Reshaping a minibinder against an ABM domain-containing protein

The starting design is an 85-residue minibinder that lays its strands and two loops against a mostly helical surface of its target, an ABM domain-containing protein from unclassified Deltaproteobacteria. All structures and binding changes described here are computational predictions, not experimental observations.

Target sequence: MNFADQESGIYRKRGCGMIISAVRIAAGPKTRDEILAILFSAKGPTESEPACISCRIYTEPRNDKHITYEEVWRDEASLCRHLRSPHYRKVLAAMDLSSEPPEVKFSTVLRTEGMEVIQRVLGKADPVAMSWTKAAASRSDREEQDSDRGNYPEKQGGNGNDIS

Starting binder sequence: MVRIVSAYVFATDDHVTIILRYDDGRVPVIDVKVSDEEGVEELFRILKELARSSKGGGIDLRAPRFLRPANSELVRRAFEVLREA

This is the structural model for those sequences.
Amino acid sequence: MNFADQESGIYRKRGCGMIISAVRIAAGPKTRDEILAILFSAKGPTESEPACISCRIYTEPRNDKHITYEEVWRDEASLCRHLRSPHYRKVLAAMDLSSEPPEVKFSTVLRTEGMEVIQRVLGKADPVAMSWTKAAASRSDREEQDSDRGNYPEKQGGNGNDIS
Amino acid sequence: MVRIVSAYVFATDDHVTIILRYDDGRVPVIDVKVSDEEGVEELFRILKELARSSKGGGIDLRAPRFLRPANSELVRRAFEVLREA
Repeated sequence: MNFADQESGIYRKRGCGMIISAVRIAAGPKTRDEILAILFSAKGPTESEPACISCRIYTEPRNDKHITYEEVWRDEASLCRHLRSPHYRKVLAAMDLSSEPPEVKFSTVLRTEGMEVIQRVLGKADPVAMSWTKAAASRSDREEQDSDRGNYPEKQGGNGNDIS
Repeated sequence: MVRIVSAYVFATDDHVTIILRYDDGRVPVIDVKVSDEEGVEELFRILKELARSSKGGGIDLRAPRFLRPANSELVRRAFEVLREA
């Protein structure tokens, strides 16, 4: 109720795109496993929320210092409710273990594109991109029954399914 | 048998949240509404039980470093109870 009385301070707009939340924690050698344990404890419940598109923990294989915790939400309102939740308080606890001030970003996604961006910039087919394009095309219904113009791979998932 | 390794205590205007880490890897969260005296009494009942159930003491007690503090007196009192473990 307290939050409802003050109205959210976040300016919400109808039709807002996905929100990407990224928190980058500086993990010292004595705290790294602890930070990961806390983040993994938050990840499961967070992923189970219907408006959570994804929740991922990234590390850097040749640089153990940084851990990035990424959440993708369908809209700002869902993100704000999550930020108030006990699940997110675990994220706050992990941030507090950072040896440097954590880097925190919230990004509004205006649109998402896939391999076609690489193809457009390079002007030629990449063997890997061609493989992905072939797989997406095979998911089309029937070529002779339906137009194939609307069957872009991954475009439907542009709402955050594949932002990595 | 299971020991509390650390406790992160976070307070808002009317809640206290305790994030525990056990040595078996569990990370439970306890969230207590403390907007009245009954809620505060319940918080301290829980804290005393946690203190009694902890073996060996030496819980690493933590509070926010990068966020503005809220209700710092209640957090301080919570730490006093947990340190007696």

The binder's first three strands face the target's helical stretch from P86 to L97. Binder V27 reaches target I38 and S41, while binder R21 and R62 form salt bridges with target E34. A loop carrying binder R65, F66 and L67 lies across target L92, M95 and D96. Each mutant is made from the current lead, which at first is this design. Mutations always refer to the binder.

The first mutant is H15L, in strand 2, where the histidine has no lasting contact with the target. Its effect on binding is a probable impairment. The model cannot place the mutant reliably on the target, and the original contacts do not explain why.

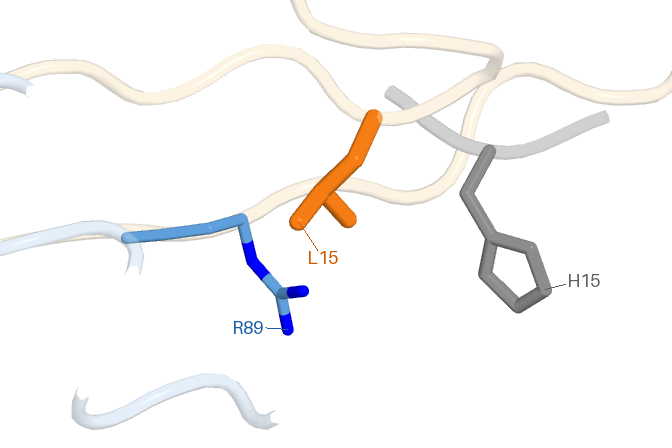
H15L near target R89, with the old side chain in gray, the new one in orange and target residues in blue. In every panel, a dashed line is a polar contact in that particular model; the discussion ignores those that don't recur across predictions.

Y8M replaces a strand 1 tyrosine that rests against target A93 and D96. Once it is made, the predicted interaction is undermined, and no dependable binding arrangement emerges. A flexible methionine may cover this helix face less well than a flat, rigid ring.

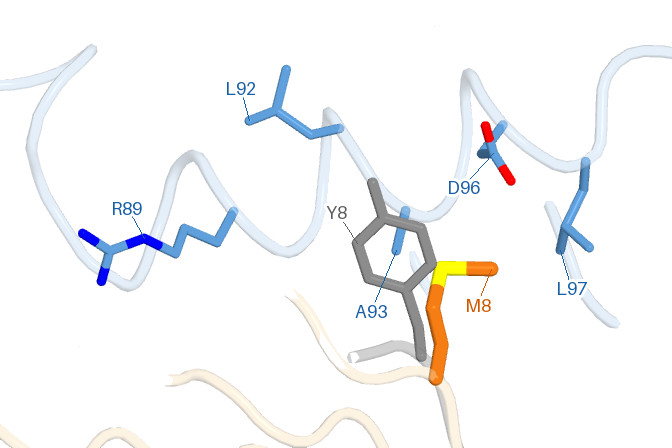
Y8M with target R89, L92, A93, D96 and L97.

F10Y and F66R come together. Binder F10 touches target R89 and L92, and binder F66 lies on target M95, D96, P101 and P102. Placed in the current lead, the pair leaves predicted binding about where it was and is not kept. Y10 retains the same partners. R66 still touches P102 and hydrogen-bonds to the target backbone at D96 and S98, while binder R65 loses its bond to S98. Polar contacts may be compensating for the lost ring.

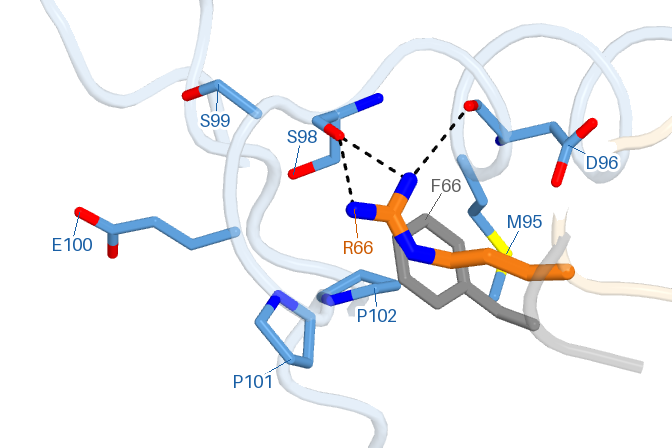
F66R with target M95, D96, S98, P101 and P102.

The next mutant combines R62A, P64L and F66M. Binder R62, in strand 4, pairs with target E34 and touches L97; P64 only grazes target D96; and F66 covers the patch around target M95 and P102. The result is a probable impairment, with no reliable placement. A charge, a rigid loop residue and a ring disappear at once, so the blame cannot be assigned.

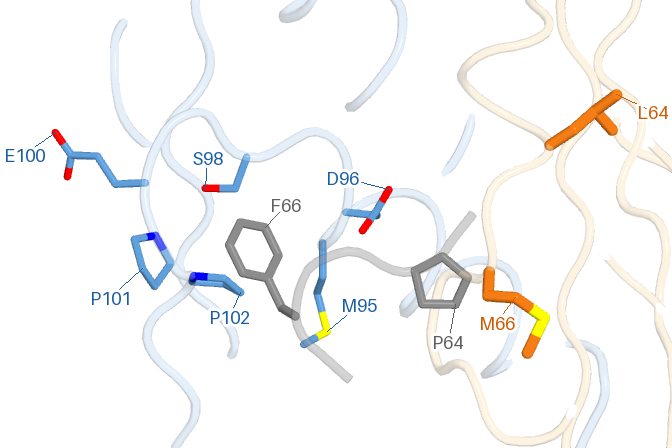
F66M and P64L overlaid on the earlier design's pose, with target M95, D96, P101 and P102.

P64R changes only the loop proline that brushes target D96. With it, the predicted interaction weakens, and the model finds no convincing complex. Although arginine could in principle pair with the aspartate, proline's restraint on the backbone may matter more.

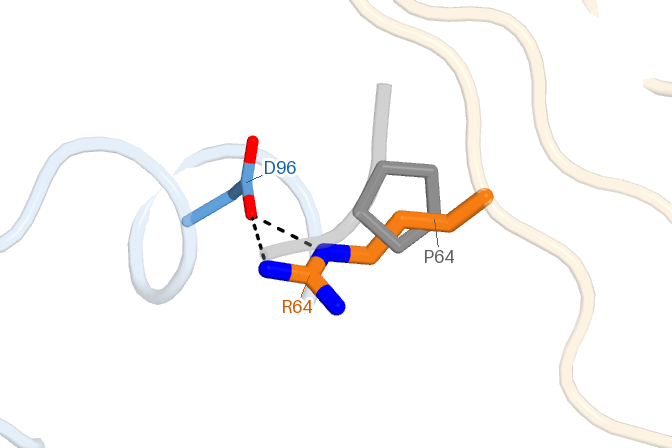
P64R beside target D96.

R62L puts leucine in place of the arginine that meets target E34 and L97. It shifts predicted binding unfavorably and leaves the binder's position uncertain. Leucine could suit L97 but cannot pair with a glutamate, which suggests that this lead relies on the arginine's charge or reach.

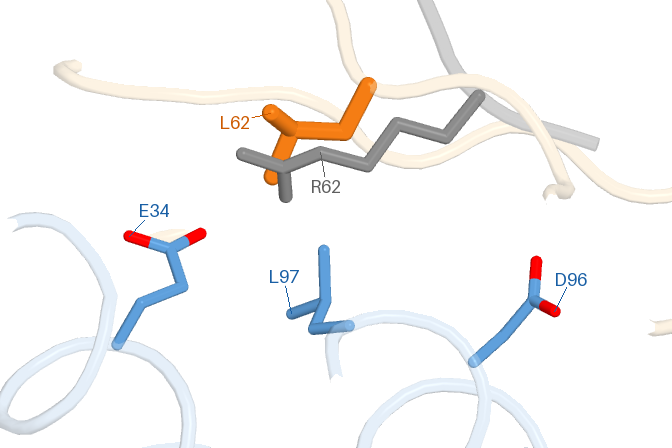
R62L with target E34, D96 and L97.

D31I and R65K are made together. Binder D31, in strand 3, skims target P86, while R65 lies against target D96 and hydrogen-bonds to the backbone of D96 and S98. The effect is a probable impairment. I31 now touches P86 and R89. K65 stays against D96, but its side chain no longer bonds to that residue's backbone, and binder F10 loses target L92. Lysine's more limited hydrogen bonding may contribute, though neither mutation is isolated.

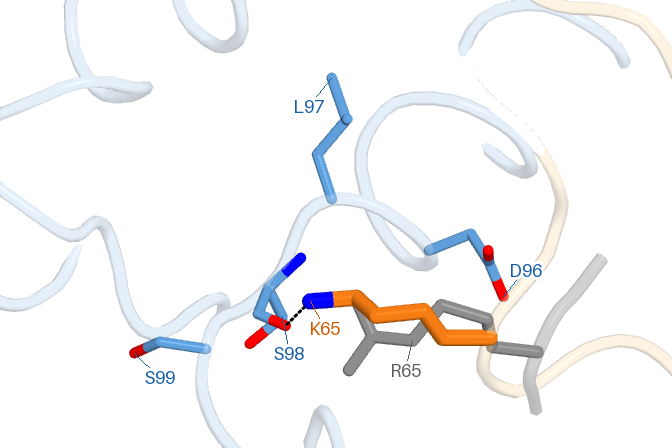
R65K with target D96, L97, S98 and S99.

R62H offers a shorter polar side chain where arginine contacts target E34 and L97. Once it is made, the modelled interaction is undermined. Histidine keeps L97 but loses the salt bridge, again suggesting that this lead needs position 62 to engage E34.

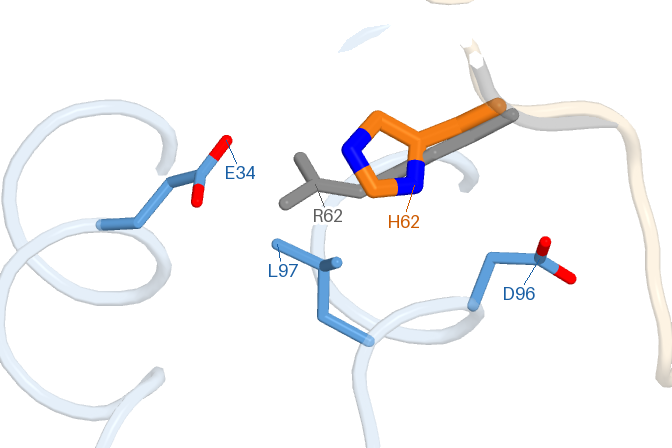
R62H with target E34, D96 and L97.

V27E alters a loop valine that nestles against target I38 and S41 while its backbone hydrogen-bonds to S41 and K90. Predicted binding shifts unfavorably, and no trustworthy arrangement is found. Burying a carboxylate against isoleucine is probably costly, even with a lysine nearby.

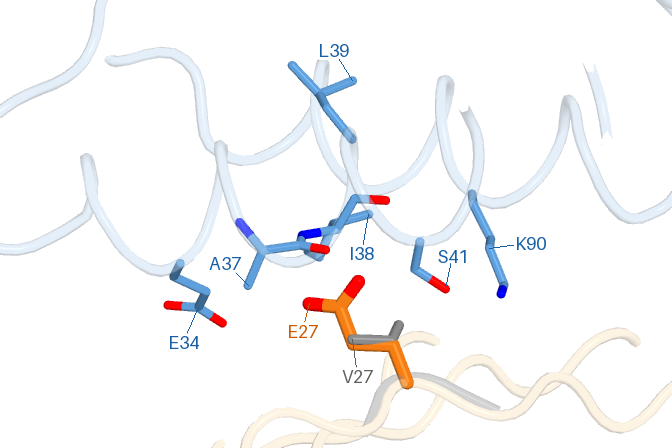
V27E overlaid on the earlier design's pose, with target E34, A37, I38, S41 and K90.

The next mutant carries S6R, Y8F and F66Y. Binder S6, in strand 1, hardly reaches target E34; Y8 meets target A93 and D96; and F66 lies on target M95, D96, P101 and P102. The combination is a probable improvement and becomes the current lead. R6 forms a salt bridge with E34 and touches L97. F8, lacking the hydroxyl, sits among the nonpolar I38, A93 and L97, and Y66 keeps M95, D96 and P102.

The neighbors also rearrange. Binder R62 trades its salt bridge with E34 for one with D96, R65 pairs with D96 too, and P64 settles against it. Better nonpolar burial and redistributed charge pairs could both help, but no single mutation can be credited.

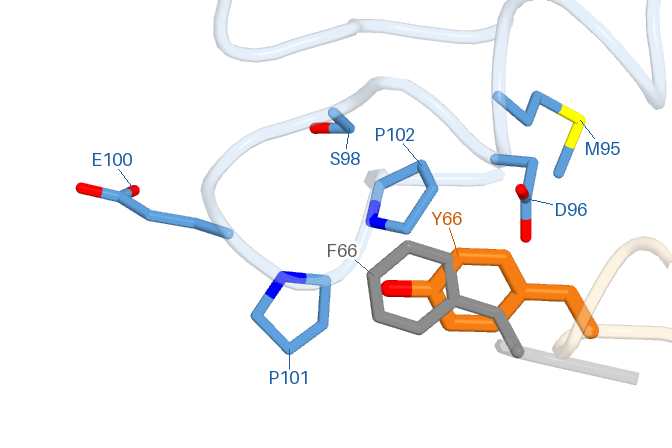
F66Y with target M95, D96, P101 and P102.

P64L is now tested alone, with the proline resting on target D96. Once it is made, the predicted interaction is weakened. Leucine makes no lasting target contact, and the backbone of binder V27 loses its hydrogen bond to target S41, although binder F10 gains A93. As with P64R, the likely explanation is that proline holds the loop in a useful shape.

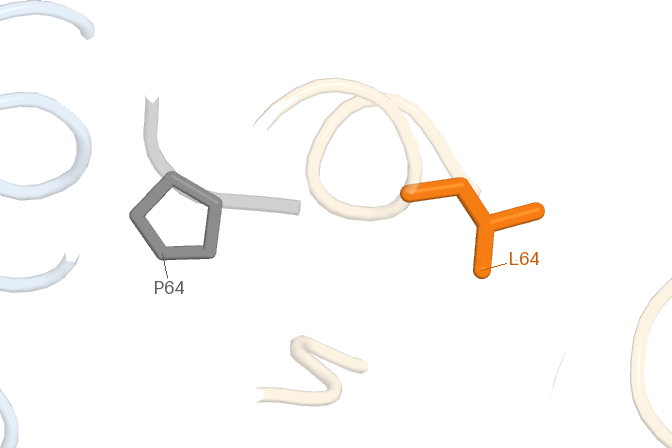
P64L, with the old binder overlaid on the new pose and no target residue close enough to be drawn.

R6L and L67Y replace the arginine that meets target E34 and L97 and the loop leucine that touches target L92. They leave predicted binding essentially unchanged and are not adopted. L6 touches E34 without a salt bridge, Y67 keeps L92, and binder F10 gains target A93. The charge at position 6 thus seems dispensable in this setting, unless the tyrosine offsets its loss.

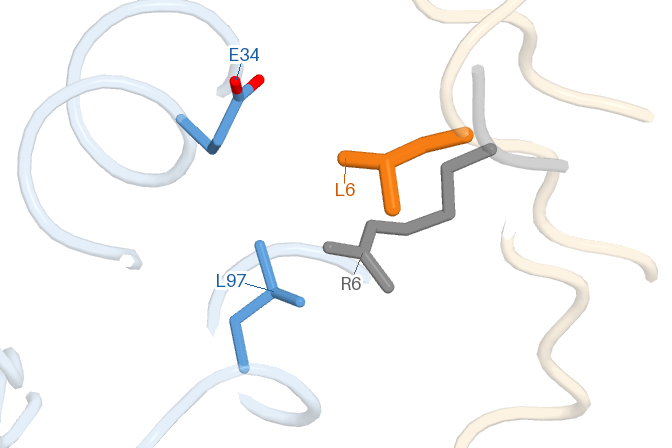
R6L with target E34 and L97.

R21V and R68P remove two arginines. Binder R21, in strand 2, forms a salt bridge with target E34, while R68, in a loop, has no persistent contact. The result is a probable improvement, and both mutations pass into the current lead. V21 touches E34 and also I38. With R6 available to pair with the glutamate, a compact nonpolar residue that favors strands may be more useful here. P68 stays clear of the target but could stiffen its loop, so the credit remains unresolved.

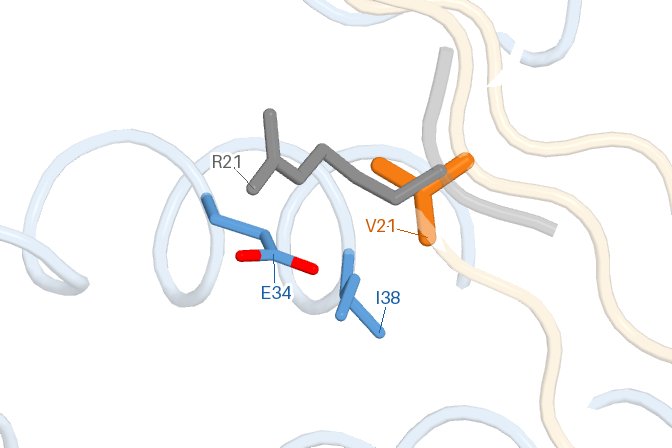
R21V with target E34 and I38, the old binder overlaid on the new pose.

R26A is paired with R62H. Binder R26, in a loop, makes no regular contact, while R62 now touches target L97 and engages D96 through a salt bridge and a bond to its backbone. With both made, the predicted interaction is preserved, and the current lead stands. H62 simply hydrogen-bonds to D96. R62H hurt earlier, so its cost may depend on context: position 62 no longer serves E34. A contribution from R26A cannot be excluded.

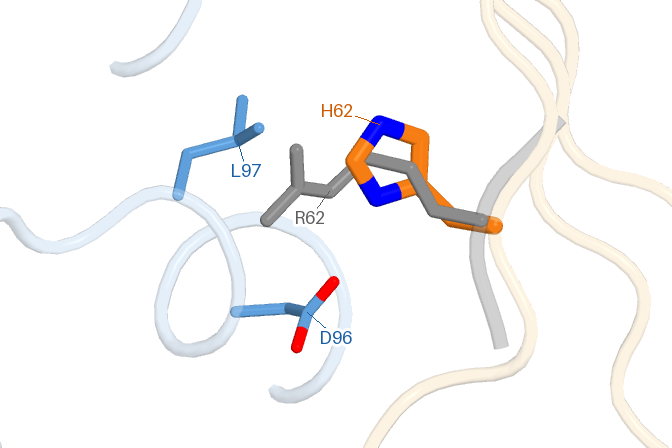
R62H with target D96 and L97.

I19V, V27A and E42A each shorten a side chain. Binder I19, in strand 2, lies against target R89 and K90; V27 touches target A37, I38 and S41; and E42, in helix 1, has no stable contact. Together they shift predicted binding unfavorably. V19 keeps its partners and adds A93, and binder F8 gains D96. A27 retains its backbone hydrogen bonds, but its side chain reaches only I38. Target R89 also loses a hydrogen bond from binder T17 and a salt bridge from binder D31. The smaller residues may fill the interface less well, though their effects are not separated.

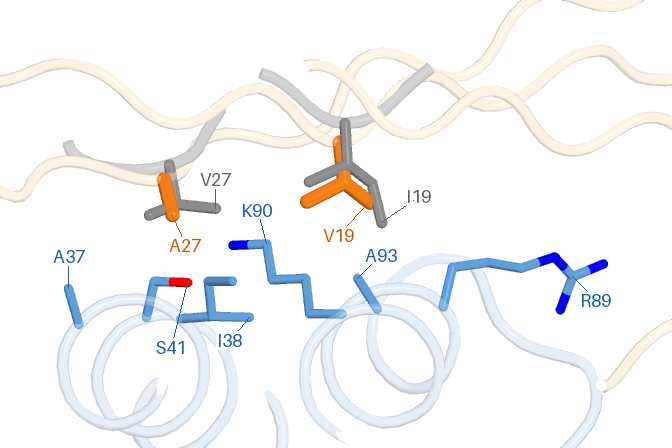
V27A and I19V with target A37, I38, S41, R89, K90 and A93.

V29L lengthens a strand 3 valine that, in the current lead, touches only target K90. It is a probable improvement and is carried forward. Leucine keeps K90 and reaches P86, a contact valine had in the starting design. Its extra length plausibly spans the proline ring and the nonpolar stem of the lysine.

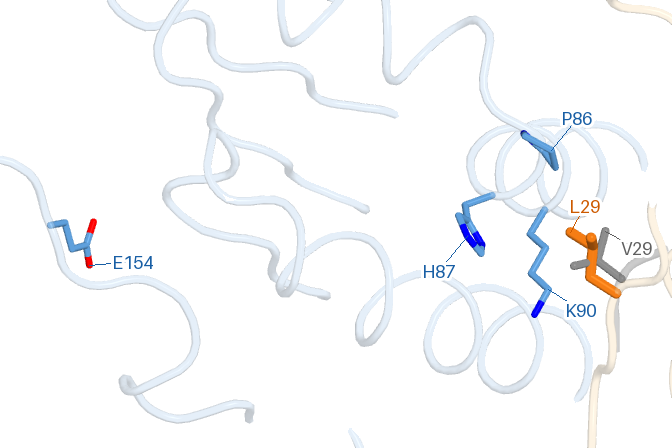
V29L with target P86, H87 and K90.

H15L, L50H and R65K are combined next. Binder H15 and L50, the latter in helix 1, have no sustained target contact, while R65 lies against target D96, forms a salt bridge with it and bonds to its backbone. Once these are made, the predicted interaction is severely undermined. L15 and H50 remain off the target. K65 stays against D96 with a backbone hydrogen bond but no salt bridge. Binder Y66 and L67 gain contacts, yet F10 loses target L92 and A93, and R6 lies less closely against E34. H15L was unfavorable alone, R65K appeared in another weakened mutant, and L50H might disturb the fold, so any of them could contribute.

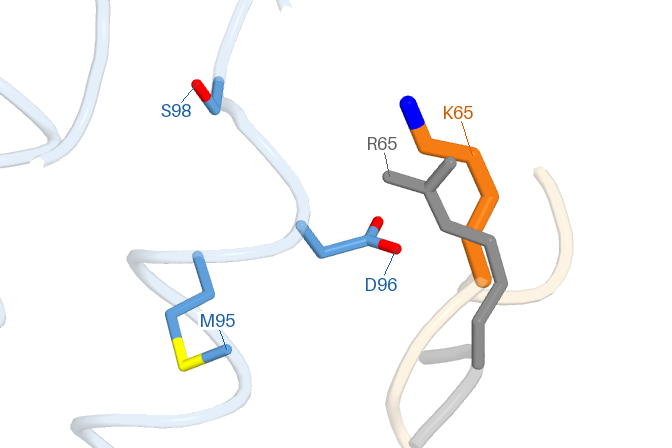
R65K with target M95, D96 and S98.

The best design overall is the lead that emerged with V29L, carrying S6R, Y8F, R21V, V29L, F66Y and R68P. It is predicted to bind far better than the starting design, and its interface is modelled with confidence.

Final binder sequence: MVRIVRAFVFATDDHVTIILVYDDGRVPLIDVKVSDEEGVEELFRILKELARSSKGGGIDLRAPRYLPPANSELVRRAFEVLREA

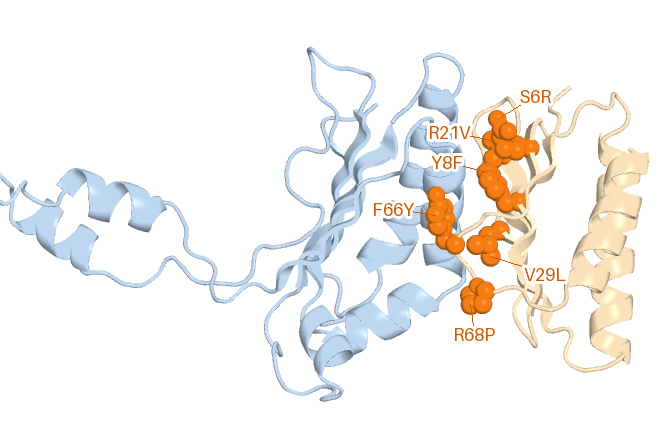
The final complex, with the target in pale blue, the binder in pale orange and side chains that differ from the start as orange spheres.

For this target, the predictions favor a well-filled nonpolar center edged with charge pairs. Binder position 8 suits an aromatic ring against target I38, A93 and L97, and position 10 accepts phenylalanine or tyrosine over R89 and L92. Aliphatic side chains at binder 19, 21, 27 and 29 cover target A37, I38, P86 and the stems of R89 and K90, with leucine preferred to valine at 29. At the edges, binder R6 pairs with target E34, T17 and D31 engage target R89, and R62 and R65 engage target D96, although positions 6 and 62 tolerate some substitution in the later leads. The loop is best served by proline at 64, with Y66 and L67 covering target M95, P102 and L92.

The predictions disfavor methionine at binder position 8, glutamate at 27, leucine at 15 and replacement of P64. Shrinking positions 19 and 27 together and putting lysine at 65 also look unfavorable, though that evidence comes only from combined mutations.